# Designing an Antibody Against an SMI1/KNR4 Family Protein

The target is an SMI1/KNR4 family protein from Chitiniphilus; the sequence shown may be one domain of it.

Target sequence: MEEGWGTTIFSDPAFEHLVAELHFDGNFLLLLDRDDGRDSISISFPDPAQKGAMHTRVKLSDFMSALIAAVENLNR

Starting antibody, heavy chain (HC) then light chain (LC), each numbered sequentially: VH: EVQLVESGGGLVKPGGSLRLSCAASGYSINTGPVHWVRQAPGKGLEWIGYIAPALDKTHYNEKFKTRFTISVDKAKNSAYLQMNSLRAEDTAVYYCTRHGDGILGFGYWGQGTLVTVSS VL: DIQMTQSPSSLSASVGDRVTITCRASEDIEGYVAWYQQKPGKVPKLLIYDASKLQTGVPSRFSGTGSGTDYTLTISSLQPEDVATYFCQQLKSASITFGQGTKLEIK

Predicted complex (target, then binder):
């Protein structure tokens, strides 16, 4: 049975609006929030040095652009 | 198949403590919050709190915050409800529950475990 | 906390009747409402989520509507197996609350 990708939506009191956790095969990868508006989704990653902590909250659009650029650079 | 199974209920005297277990199978408990809900005999549903295991975040109904603690053991794929300073009004069936897949709503429920607080 | 007030507390209806149960939130909950059915001696079962979306496996005679603070569960043609207590729930706030329940009986 392949778990694959999963998204869980819930309300977290640290945020004004709903959050989404993204998982792969049951492993937490990142959190999305929309506290800056539905058109300004932010993405955050777990802090590898501090269990339960998040770091690096950036705009999803900026992250996607950086990821695309990284893939292009990898394929040079 | 996703399943939740509560255990650990029973008879306890006022002032006592009890730990309930919620064994999850068919999915990783790490993937979203596990909620505890209770129902006193003949009464409605009362939300106690949740644990979101990925980031070890808990949130409680203020009514229970000083006496009840929710925790998780990821290795056992299980959640727990520690209840202290129990009173007669804590007599209820206790459920663990989680959201349905991609749904904002409790789609999976355990069978419940009965806690009776009586002299 | 957001209070959820259900009405009526109980009702009795005949097979084939249209049944309406309402739930009023103490503040705008943006449609983040679920409805549950609990048959006697059974665990709660999710019927409706997001105010109006039908959970898989739930008969189409069940429907939900509403916005803002006012939400409604409707059974279009009551069946004998619909004897249960029905609960609304708000999920807007992390501090989740249920309505007090509506006990539905067949007369």
């Amino acid at each position: 049975m392949e778990e694959g990708w999963g998204t869980t939506i819930f309300s977290d009191p640290a945020f004004e609006h709903l959050v989404a956790e993204l998982h792969f095969d049951g492993n937490f990868l990142l959190l999305l929030d929309r506290d800056d508006g539905r058109d300004s989704i932010s993405i955050s990653f777990p802090d590898p040095a501090q269990k339960g902590a998040m770091h690096t909250r950036v705009k999803l659009s900026d992250f996607m652009s950086a990821l695309i650029a990284a893939v292009e650079n990898l394929n040079r | 198949e996703v399943q939740l199974v509560e255990s650990g209920g029973g008879l306890v005297k006022p002032g006592g403590s009890l730990r309930l277990s919620c064994a999850a199978s068919g999915y990783s408990i790490n993937t979203g919050p596990v909620h505890w809900v209770r129902q006193a005999p003949g009464k409605g549903l009362e939300w106690i709190g949740y644990i979101a295991p990925a980031l070890d975040k808990t949130h409680y109904n203020e009514k229970f915050k000083t006496r009840f603690t929710i925790s998780v053991d990821k290795a056992k794929n299980s959640a727990y409800l520690q209840m202290n300073s129990l009173r007669a009004e804590d007599t209820a069936v206790y459920y663990c529950t989680r959201h349905g897949d991609g749904i904002l709503g409790f789609g999976y429920w355990g069978q419940g475990t009965l806690v009776t607080v009586s002299s | 906390d957001i209070q959820m007030t259900q009405s009526p507390s109980s009702l009795s209806a005949s097979v084939g009747d249209r049944v309406t149960i309402t739930c009023r939130a103490s503040e705008d909950i943006e449609g983040y409402v679920a409805w549950y059915q609990q048959k006697p001696g059974k665990v709660p079962k999710l019927l409706i989520y997001d105010a109006s979306k039908l959970q898989t496996g739930v008969p189409s005679r069940f429907s939900g509507t509403g916005s803002g603070t006012d939400y409604t569960l409707t059974i279009s043609s009551l069946q004998p197996e619909d004897v249960a207590t029905y609960f609304c729930q708000q999920l807007k706030s992390a501090s989740i609350t249920f309505g007090q329940g509506t006990k539905l009986e067949i007369k």

Every structure and every statement about binding here comes from computational prediction; nothing has been measured in a laboratory.

## CDR-H1, CDR-H3 and the CDR-H2 strand

The first candidate carries two mutations to the starting design: HC Ser28 to Thr, in CDR-H1, and HC Leu104 to Phe, in CDR-H3. Together they are computed to be unfavorable, so the starting design remains the current lead. Thr28 gains a backbone hydrogen bond to the target's Glu3 and sits against its Gly26, which Ser28 only grazes. Leu104 lies against target Ile9 and Leu18; Phe104 keeps Leu18 but exchanges Ile9 for Phe10. Elsewhere, HC Tyr50 loses its contact with Phe10. The pair does not show which mutation is responsible.

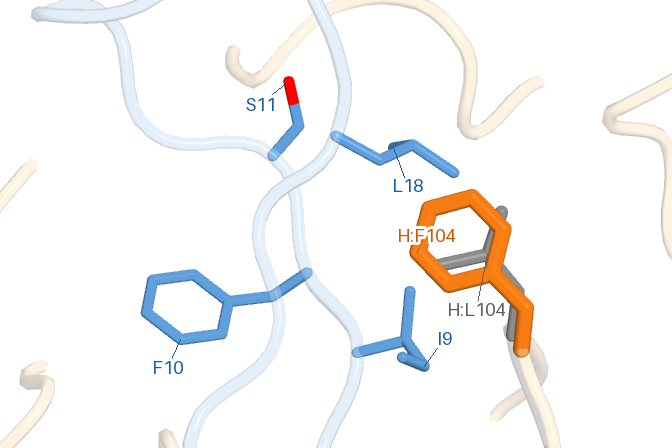
HC Leu104 to Phe, with the old side chain in gray, the new one in orange, and target residues Ile9, Phe10, Ser11 and Leu18 in blue. The close-ups each come from a single predicted structure, whose polar contacts are dashed; the text goes by what most predictions agree on, which may be fewer bonds.

The next candidate changes two CDR-H2 residues, HC Tyr50 to Phe and HC Lys57 to Arg. Computed binding goes up, and this double mutant becomes the current lead. Tyr50 rests on target Phe10 and its side chain hydrogen-bonds the backbone of Ser11; Phe50 gives up that bond and makes only light contact with the area. Lys57 forms a salt bridge with target Asp12. Arg57 keeps the salt bridge and also lies against Asp12, perhaps because its charged group is broader. The credit cannot be divided between the two mutations.

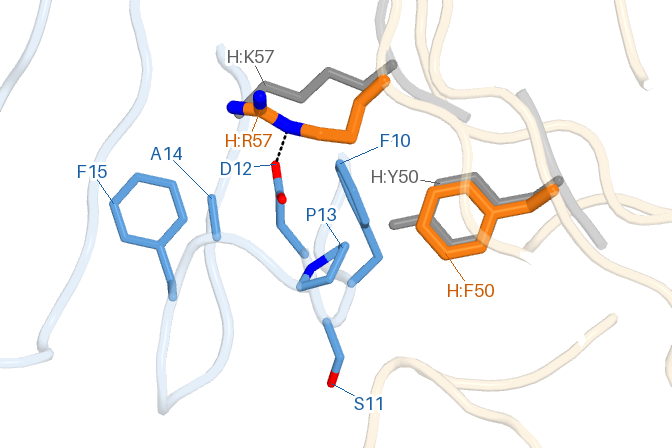
HC Tyr50 to Phe and HC Lys57 to Arg, shown with target residues Phe10, Ser11, Asp12, Pro13, Ala14 and Phe15.

## The CDR-H1 turn, CDR-H3 and CDR-L3

HC Gly32 to Met, in CDR-H1, is combined with LC Ser93 to Leu, in CDR-L3. This candidate is expected to be a much weaker binder, and the current lead stands. Gly32 lightly touches target Thr8 and Glu21, while Ser93 does the same with Ser11. Neither replacement settles into a position the prediction can place with confidence. A likely reason is that large, greasy side chains fit poorly where tiny ones sat, though the pair leaves open which one does the harm.

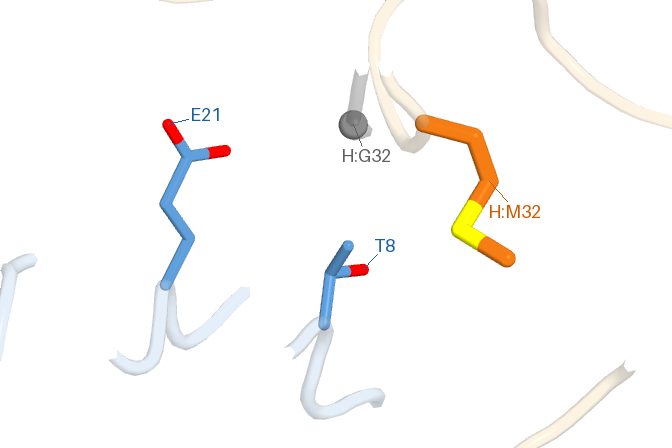
HC Gly32 to Met, shown with target residues Thr8 and Glu21.

HC Leu104 to Phe now returns as a single mutation on the current lead. Computed binding goes down by a large margin, and the mutation is not carried forward. Phe104 keeps the contacts with target Ile9 and Leu18 and adds Phe10, so its own contacts do not explain the loss. Around it, HC Arg57 no longer lies against Asp12 and HC His99 leaves Phe10. One inference is that the bulkier aromatic ring disturbs its surroundings more than its extra contact repays.

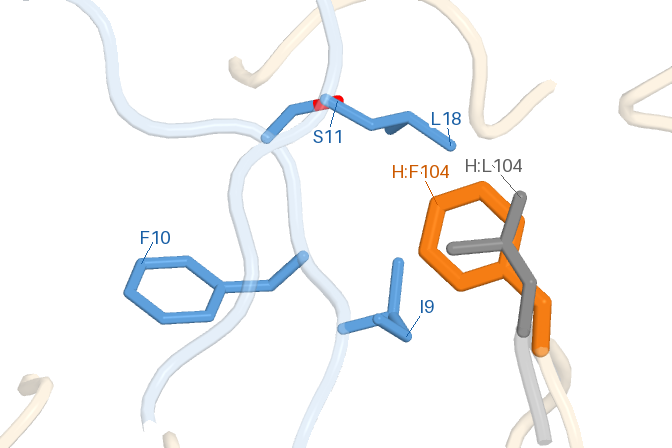
HC Leu104 to Phe in the current lead, shown with target residues Ile9, Phe10, Ser11 and Leu18.

Another pair joins HC Gly102 to Glu, in CDR-H3, with LC Lys92 to Arg, in CDR-L3. Computed binding is essentially unchanged, and the current lead is kept. At position 102, both Gly and Glu make only slight contact with target Thr7. LC Lys92 offers a backbone hydrogen bond to Ser11. Arg92 retains it, and its side chain adds a salt bridge with Glu16 and a hydrogen bond to that residue's backbone. Meanwhile HC His99 loses its contact with Phe10. Whether a gain and a loss cancel here, or neither mutation matters, cannot be told.

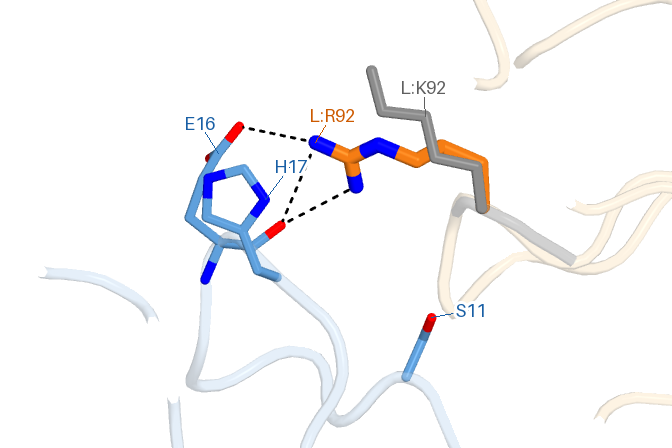
LC Lys92 to Arg, shown with target residues Ser11, Glu16 and His17.

## Where CDR-H1 meets CDR-H2

Here HC Gly32 to Val, in CDR-H1, comes with HC Leu55 to Ser, in CDR-H2. The candidate is computed to be strongly unfavorable, leaving the current lead in place. Leu55 covers target Phe28 and Met54. Ser55 has no reliably predicted position, and neither does Val32. Ser is small and polar, so it probably cannot replace the greasy contact Leu made, but Val32 may account for some or all of the drop.

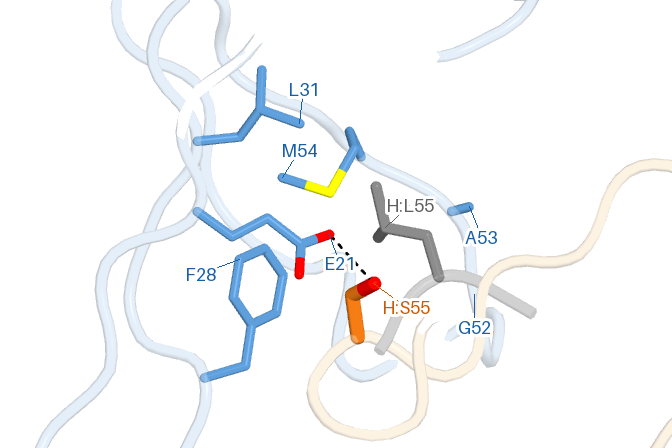
HC Leu55 to Ser, shown with target residues Glu21, Phe28, Leu31, Gly52, Ala53 and Met54.

Two CDR-H1 mutations follow, HC Thr31 to Ile and HC Pro33 to Ser. The result is expected to be a far weaker binder, and the current lead does not change. Thr31 uses its backbone to hydrogen-bond target Thr8 and His23, and lies against His23 and Gly26; Ile31 preserves the packing but not those bonds. Pro33 sits on Phe10, which Ser33 only skims. The smaller, polar Ser plausibly makes a poorer partner for that aromatic ring, yet this candidate alone cannot separate the two effects.

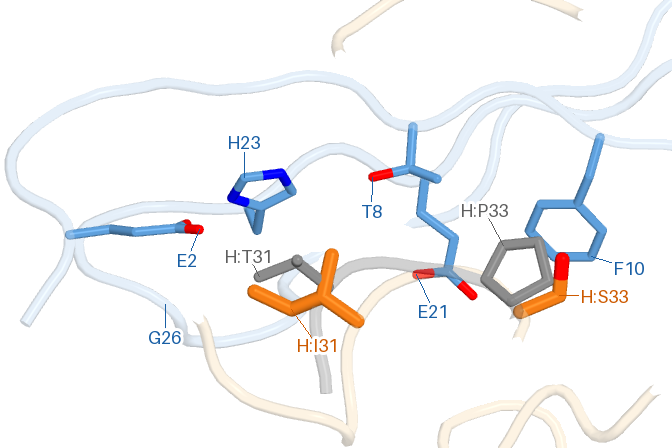
HC Thr31 to Ile and HC Pro33 to Ser, shown with target residues Glu2, Thr8, Phe10, Glu21, His23 and Gly26.

## The CDR-H3 loop

HC His99 to Phe is a single mutation in CDR-H3. It is computed to be unfavorable, and the current lead is retained. His99 rests against target Phe10, whereas Phe99 reaches both Phe10 and Ile9. On contacts alone this looks like a gain. The one recorded loss is distant, a backbone-to-backbone hydrogen bond between HC Gly26 and target Met1. The contacts therefore do not explain the result.

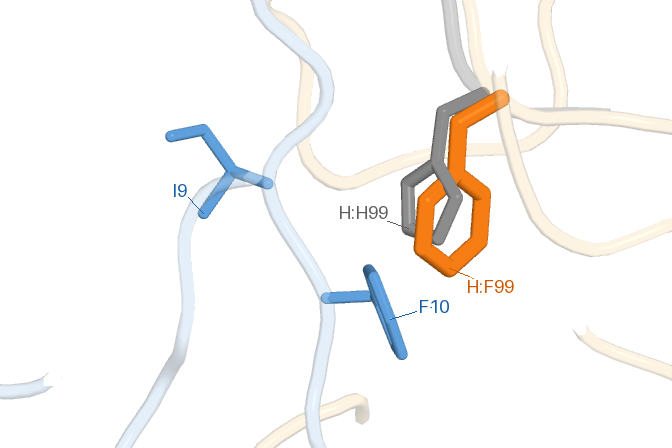
HC His99 to Phe, shown with target residues Ile9 and Phe10.

Also in CDR-H3, HC Asp101 to Asn is tested alone. Computed binding goes up, making this the current lead. Asp101 has no steady contact with the target, but the Asn101 side chain hydrogen-bonds the backbone of Thr7. A plausible reason is that Asn's neutral amide is a more versatile hydrogen-bonding group than Asp's negative carboxylate. Nearby loops shift too: HC Gly32 gains a backbone hydrogen bond to Glu21, and HC Leu55 now touches Phe10 and Leu31. The bond between HC Gly26 and Met1 disappears, so it is evidently not essential to a better prediction.

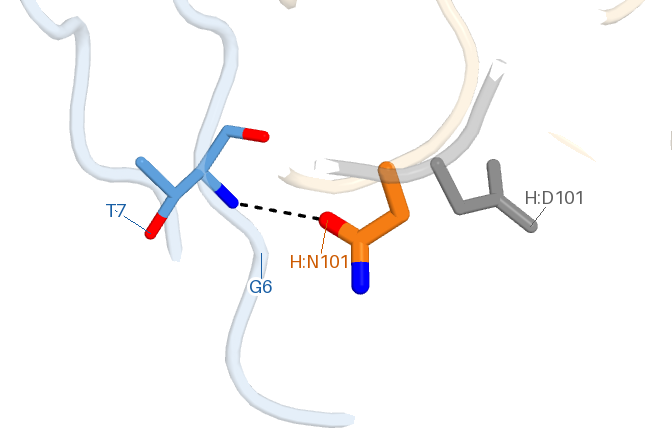
HC Asp101 to Asn, shown with target residues Gly6 and Thr7.

## CDR-H1 along the target's strands

HC Thr31 to Ser makes a small change in CDR-H1. Computed binding stays about level, and the current lead is unchanged. Both residues make the backbone hydrogen bond to target Thr8 and lie against His23. Only Thr31 also touches Gly26, probably because it has a methyl group that Ser lacks. Losing that contact appears to cost little.

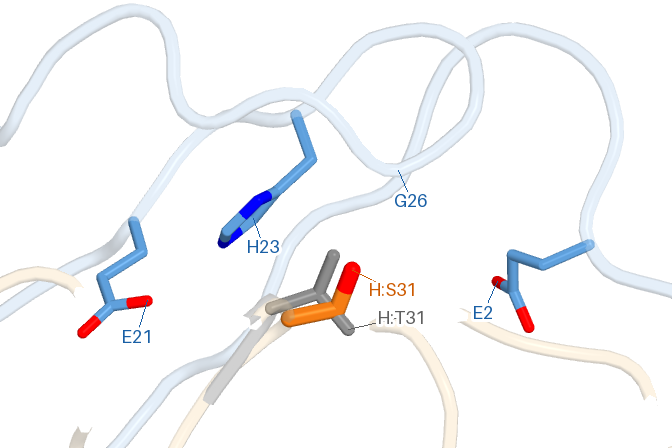
HC Thr31 to Ser, shown with target residues Glu2, Glu21, His23 and Gly26.

At the start of CDR-H1, HC Tyr27 is mutated to Arg. This candidate is expected to be a stronger binder and becomes the current lead. Tyr27 lies against target Glu2. Arg27 instead hydrogen-bonds Thr8 through its side chain, and the backbone of HC Asn30 gains a hydrogen bond to His23. Arg's long, positively charged side chain may simply suit this polar edge, with its acidic Glu2, better than an aromatic ring does.

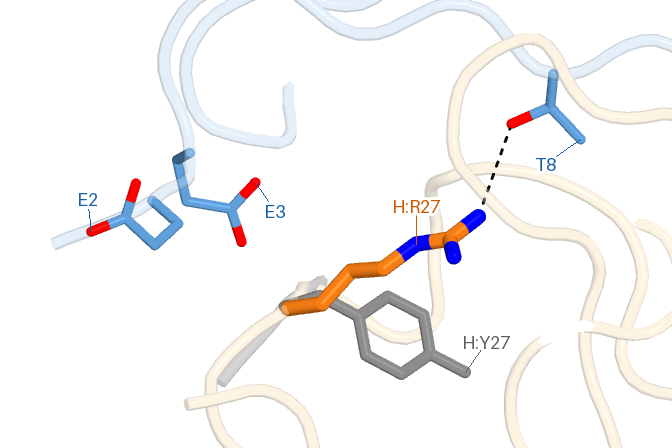
HC Tyr27 to Arg, shown with target residues Glu2, Glu3 and Thr8.

HC Pro33 to Trp puts a much larger side chain in the middle of CDR-H1. It is computed to be unfavorable, and the current lead holds. Pro33 touches only Phe10. Trp33 spreads over Thr8, Ile9, Phe10, Val19 and Glu21, and its side chain hydrogen-bonds the backbone of Ser11. Yet three hydrogen bonds vanish nearby: HC Arg27 to Thr8, HC Asn30 to His23 and HC Thr31 to Thr8. The inference is that Trp's bulk disrupts its neighbors by more than its own contacts return.

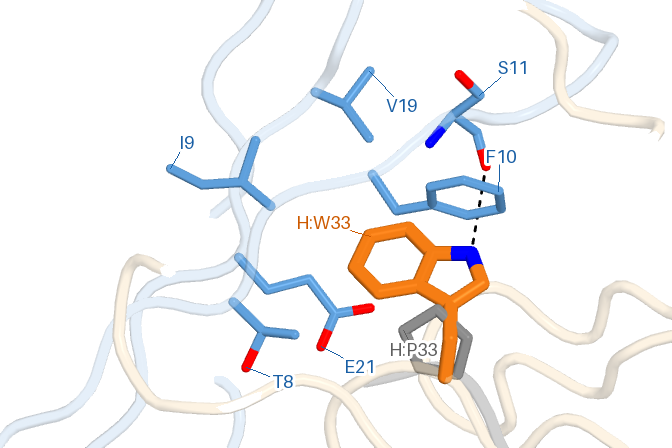
HC Pro33 to Trp, shown with target residues Thr8, Ile9, Phe10, Ser11, Val19 and Glu21.

## The CDR-H3 tip and the CDR-H1 turn

HC Gly102 to Asp adds a negative charge in CDR-H3. The predicted effect is neutral, and the current lead stays as it is. Gly102 and Asp102 make the same backbone-to-backbone hydrogen bond with target Thr7. Because that bond does not depend on the side chain, the swap plausibly changes little.

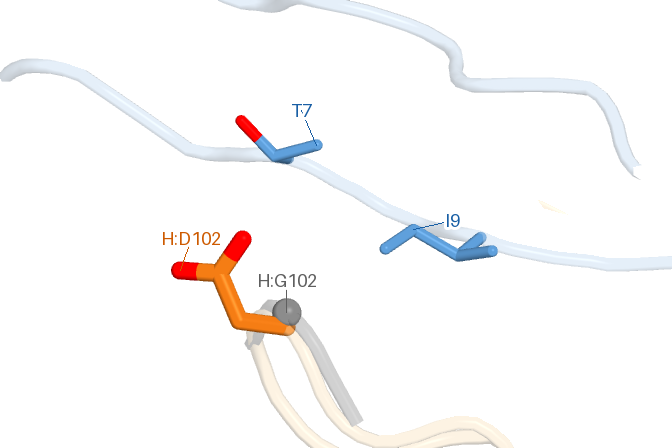
HC Gly102 to Asp, shown with target residues Thr7 and Ile9.

HC Thr31 to Ile is now examined by itself. Computed binding neither rises nor falls appreciably, so the current lead remains. Ile31 keeps its packing against target His23 and Gly26 but loses the backbone hydrogen bond to Thr8. HC Asn30 loses its bond to His23, and HC Leu55 its contact with Phe28. That these losses cost so little is not explained by the contacts. The result hints that Ser33 did more of the damage in the earlier pair, although the surrounding design has changed since then.

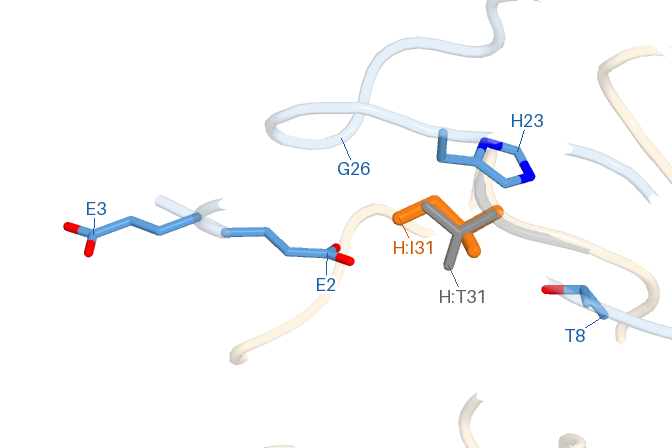
HC Thr31 to Ile alone, shown with target residues Glu2, Glu3, Thr8, His23 and Gly26.

HC Gly32 to Asp and LC Ser93 to Asp place negative charges in CDR-H1 and CDR-L3. Computed binding goes down sharply, and neither mutation is kept. Gly32 makes a backbone hydrogen bond to target Glu21; Asp32 lies against Thr8 instead. Position 93 only brushes Ser11 in either form. The hydrogen bonds from HC Arg27 and HC Thr31 to Thr8, and from HC Asn30 to His23, are also lost. Repulsion between Asp32 and the like-charged Glu21 is a reasonable suspicion, but the paired mutation at LC 93 prevents a firm assignment.

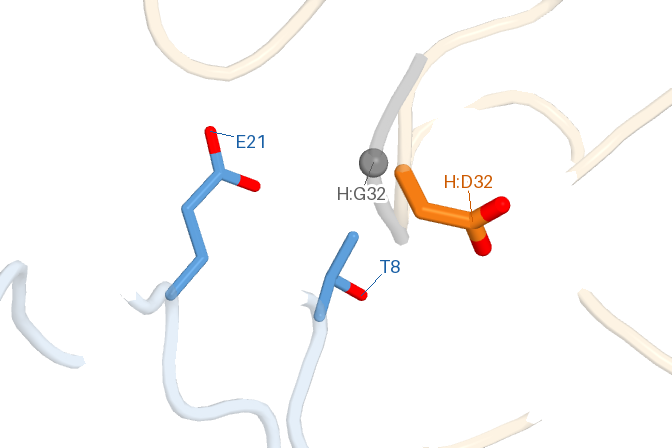
HC Gly32 to Asp, shown with target residues Thr8 and Glu21.

## CDR-H2, the edge of CDR-H1, and CDR-L1

HC Arg57 to Trp replaces a charged CDR-H2 side chain with an aromatic one. The candidate is expected to be a weaker binder, and the current lead is preserved. Arg57 forms a salt bridge with target Asp12 and lies against Asp12 and Pro13. Trp57 covers Phe10, Asp12, Phe15 and Leu31, a broader greasy contact, but it cannot form the salt bridge. Losing that charge pairing is the likeliest cause.

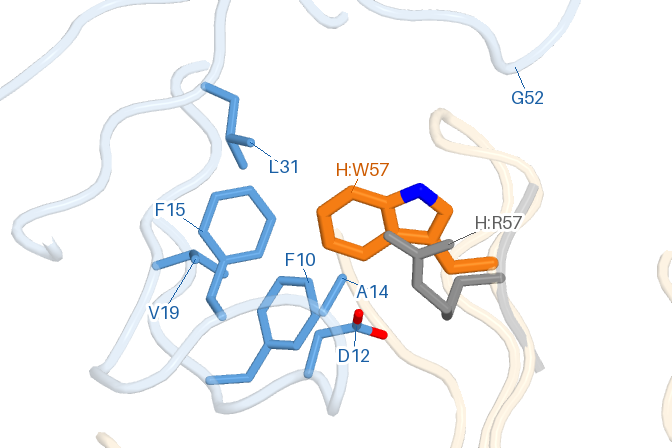
HC Arg57 to Trp, shown with target residues Phe10, Asp12, Ala14, Phe15, Val19, Leu31 and Gly52.

HC Ser28 to Asn lies near the beginning of CDR-H1. It leaves computed binding about where it was, and the current lead is not replaced. Ser28 merely grazes target Gly26. Asn28 rests against Gly26, hydrogen-bonds its backbone through the side chain, and makes a backbone hydrogen bond to Glu2. Why these added bonds bring no predicted gain is not clear from the contacts.

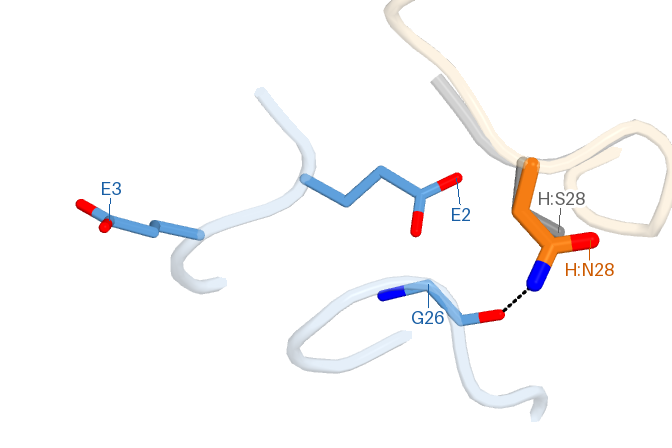
HC Ser28 to Asn, shown with target residues Glu2, Glu3 and Gly26.

LC Tyr32 to His changes an aromatic residue in CDR-L1. No real difference in computed binding results, and the current lead stands. Tyr32 lies against target Leu18 and hydrogen-bonds Arg34 and Arg38. His32 keeps Leu18 and Arg34 but gives up Arg38. Since His is also a ring that can hydrogen-bond, it plausibly preserves enough of Tyr's role.

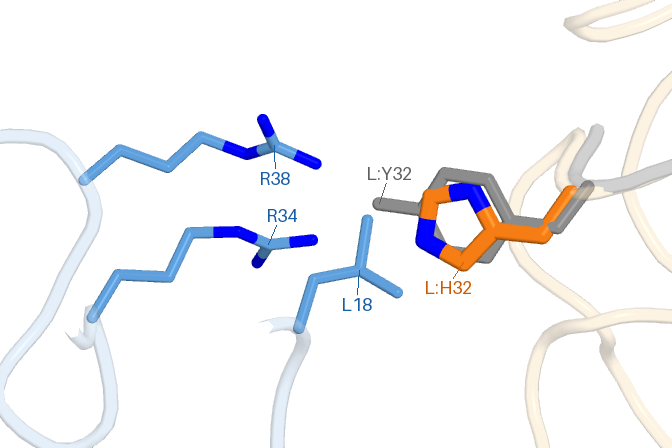
LC Tyr32 to His, shown with target residues Leu18, Arg34 and Arg38.

## The final design

The best design overall carries four heavy-chain mutations: Tyr27 to Arg, Tyr50 to Phe, Lys57 to Arg and Asp101 to Asn. It is expected to be a far stronger binder than the starting antibody, and its interface is predicted with confidence.

Final sequence: VH: EVQLVESGGGLVKPGGSLRLSCAASGRSINTGPVHWVRQAPGKGLEWIGFIAPALDRTHYNEKFKTRFTISVDKAKNSAYLQMNSLRAEDTAVYYCTRHGNGILGFGYWGQGTLVTVSS VL: DIQMTQSPSSLSASVGDRVTITCRASEDIEGYVAWYQQKPGKVPKLLIYDASKLQTGVPSRFSGTGSGTDYTLTISSLQPEDVATYFCQQLKSASITFGQGTKLEIK

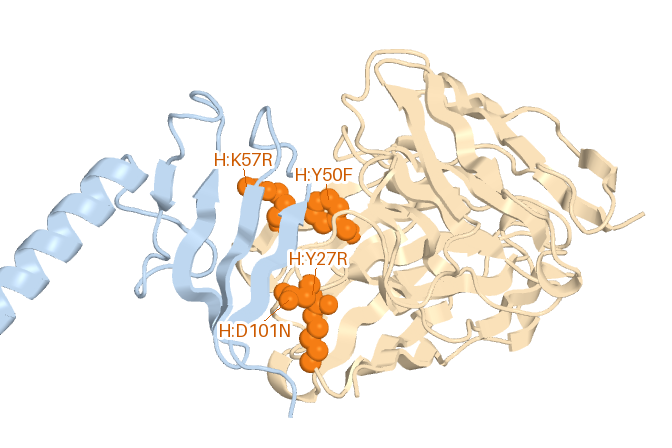
The whole final complex, with the target in pale blue, the binder in pale orange, and the side chains that differ from the start as orange spheres.

## What this target wants from a binder

The predictions favor a greasy center with polar, well-matched edges. Against target Ile9, Phe10 and Leu18, they favor Leu at HC 104 and His at HC 99; Phe is unfavorable at both. At HC 33, compact Pro is preferred: Trp lowers computed binding alone, and Ser does so alongside Ile31. Leu at HC 55 covers Phe28 and Leu31, though its one replacement, Ser, was tested only together with Val32.

At the edges, the predictions favor a positive charge at HC 57 facing Asp12, Arg at HC 27 near Thr8, and Asn at HC 101 beside Thr7. The benefit of Arg over Lys at HC 57 remains tied to Phe50.

HC 32 is best left as Gly. Met, Val and Asp all accompany large predicted losses, though always with a second mutation. By contrast, HC 31 tolerates Ser or Ile, HC 28 tolerates Asn, HC 102 tolerates Asp, and LC 32 tolerates His.

The main thing to avoid is judging a mutation by its contact count. Trp33, Phe99 and Trp57 all touch more of the target, yet all are predicted to weaken binding. The predictions favor side chains that fit without costing their neighbors' hydrogen bonds or a salt bridge.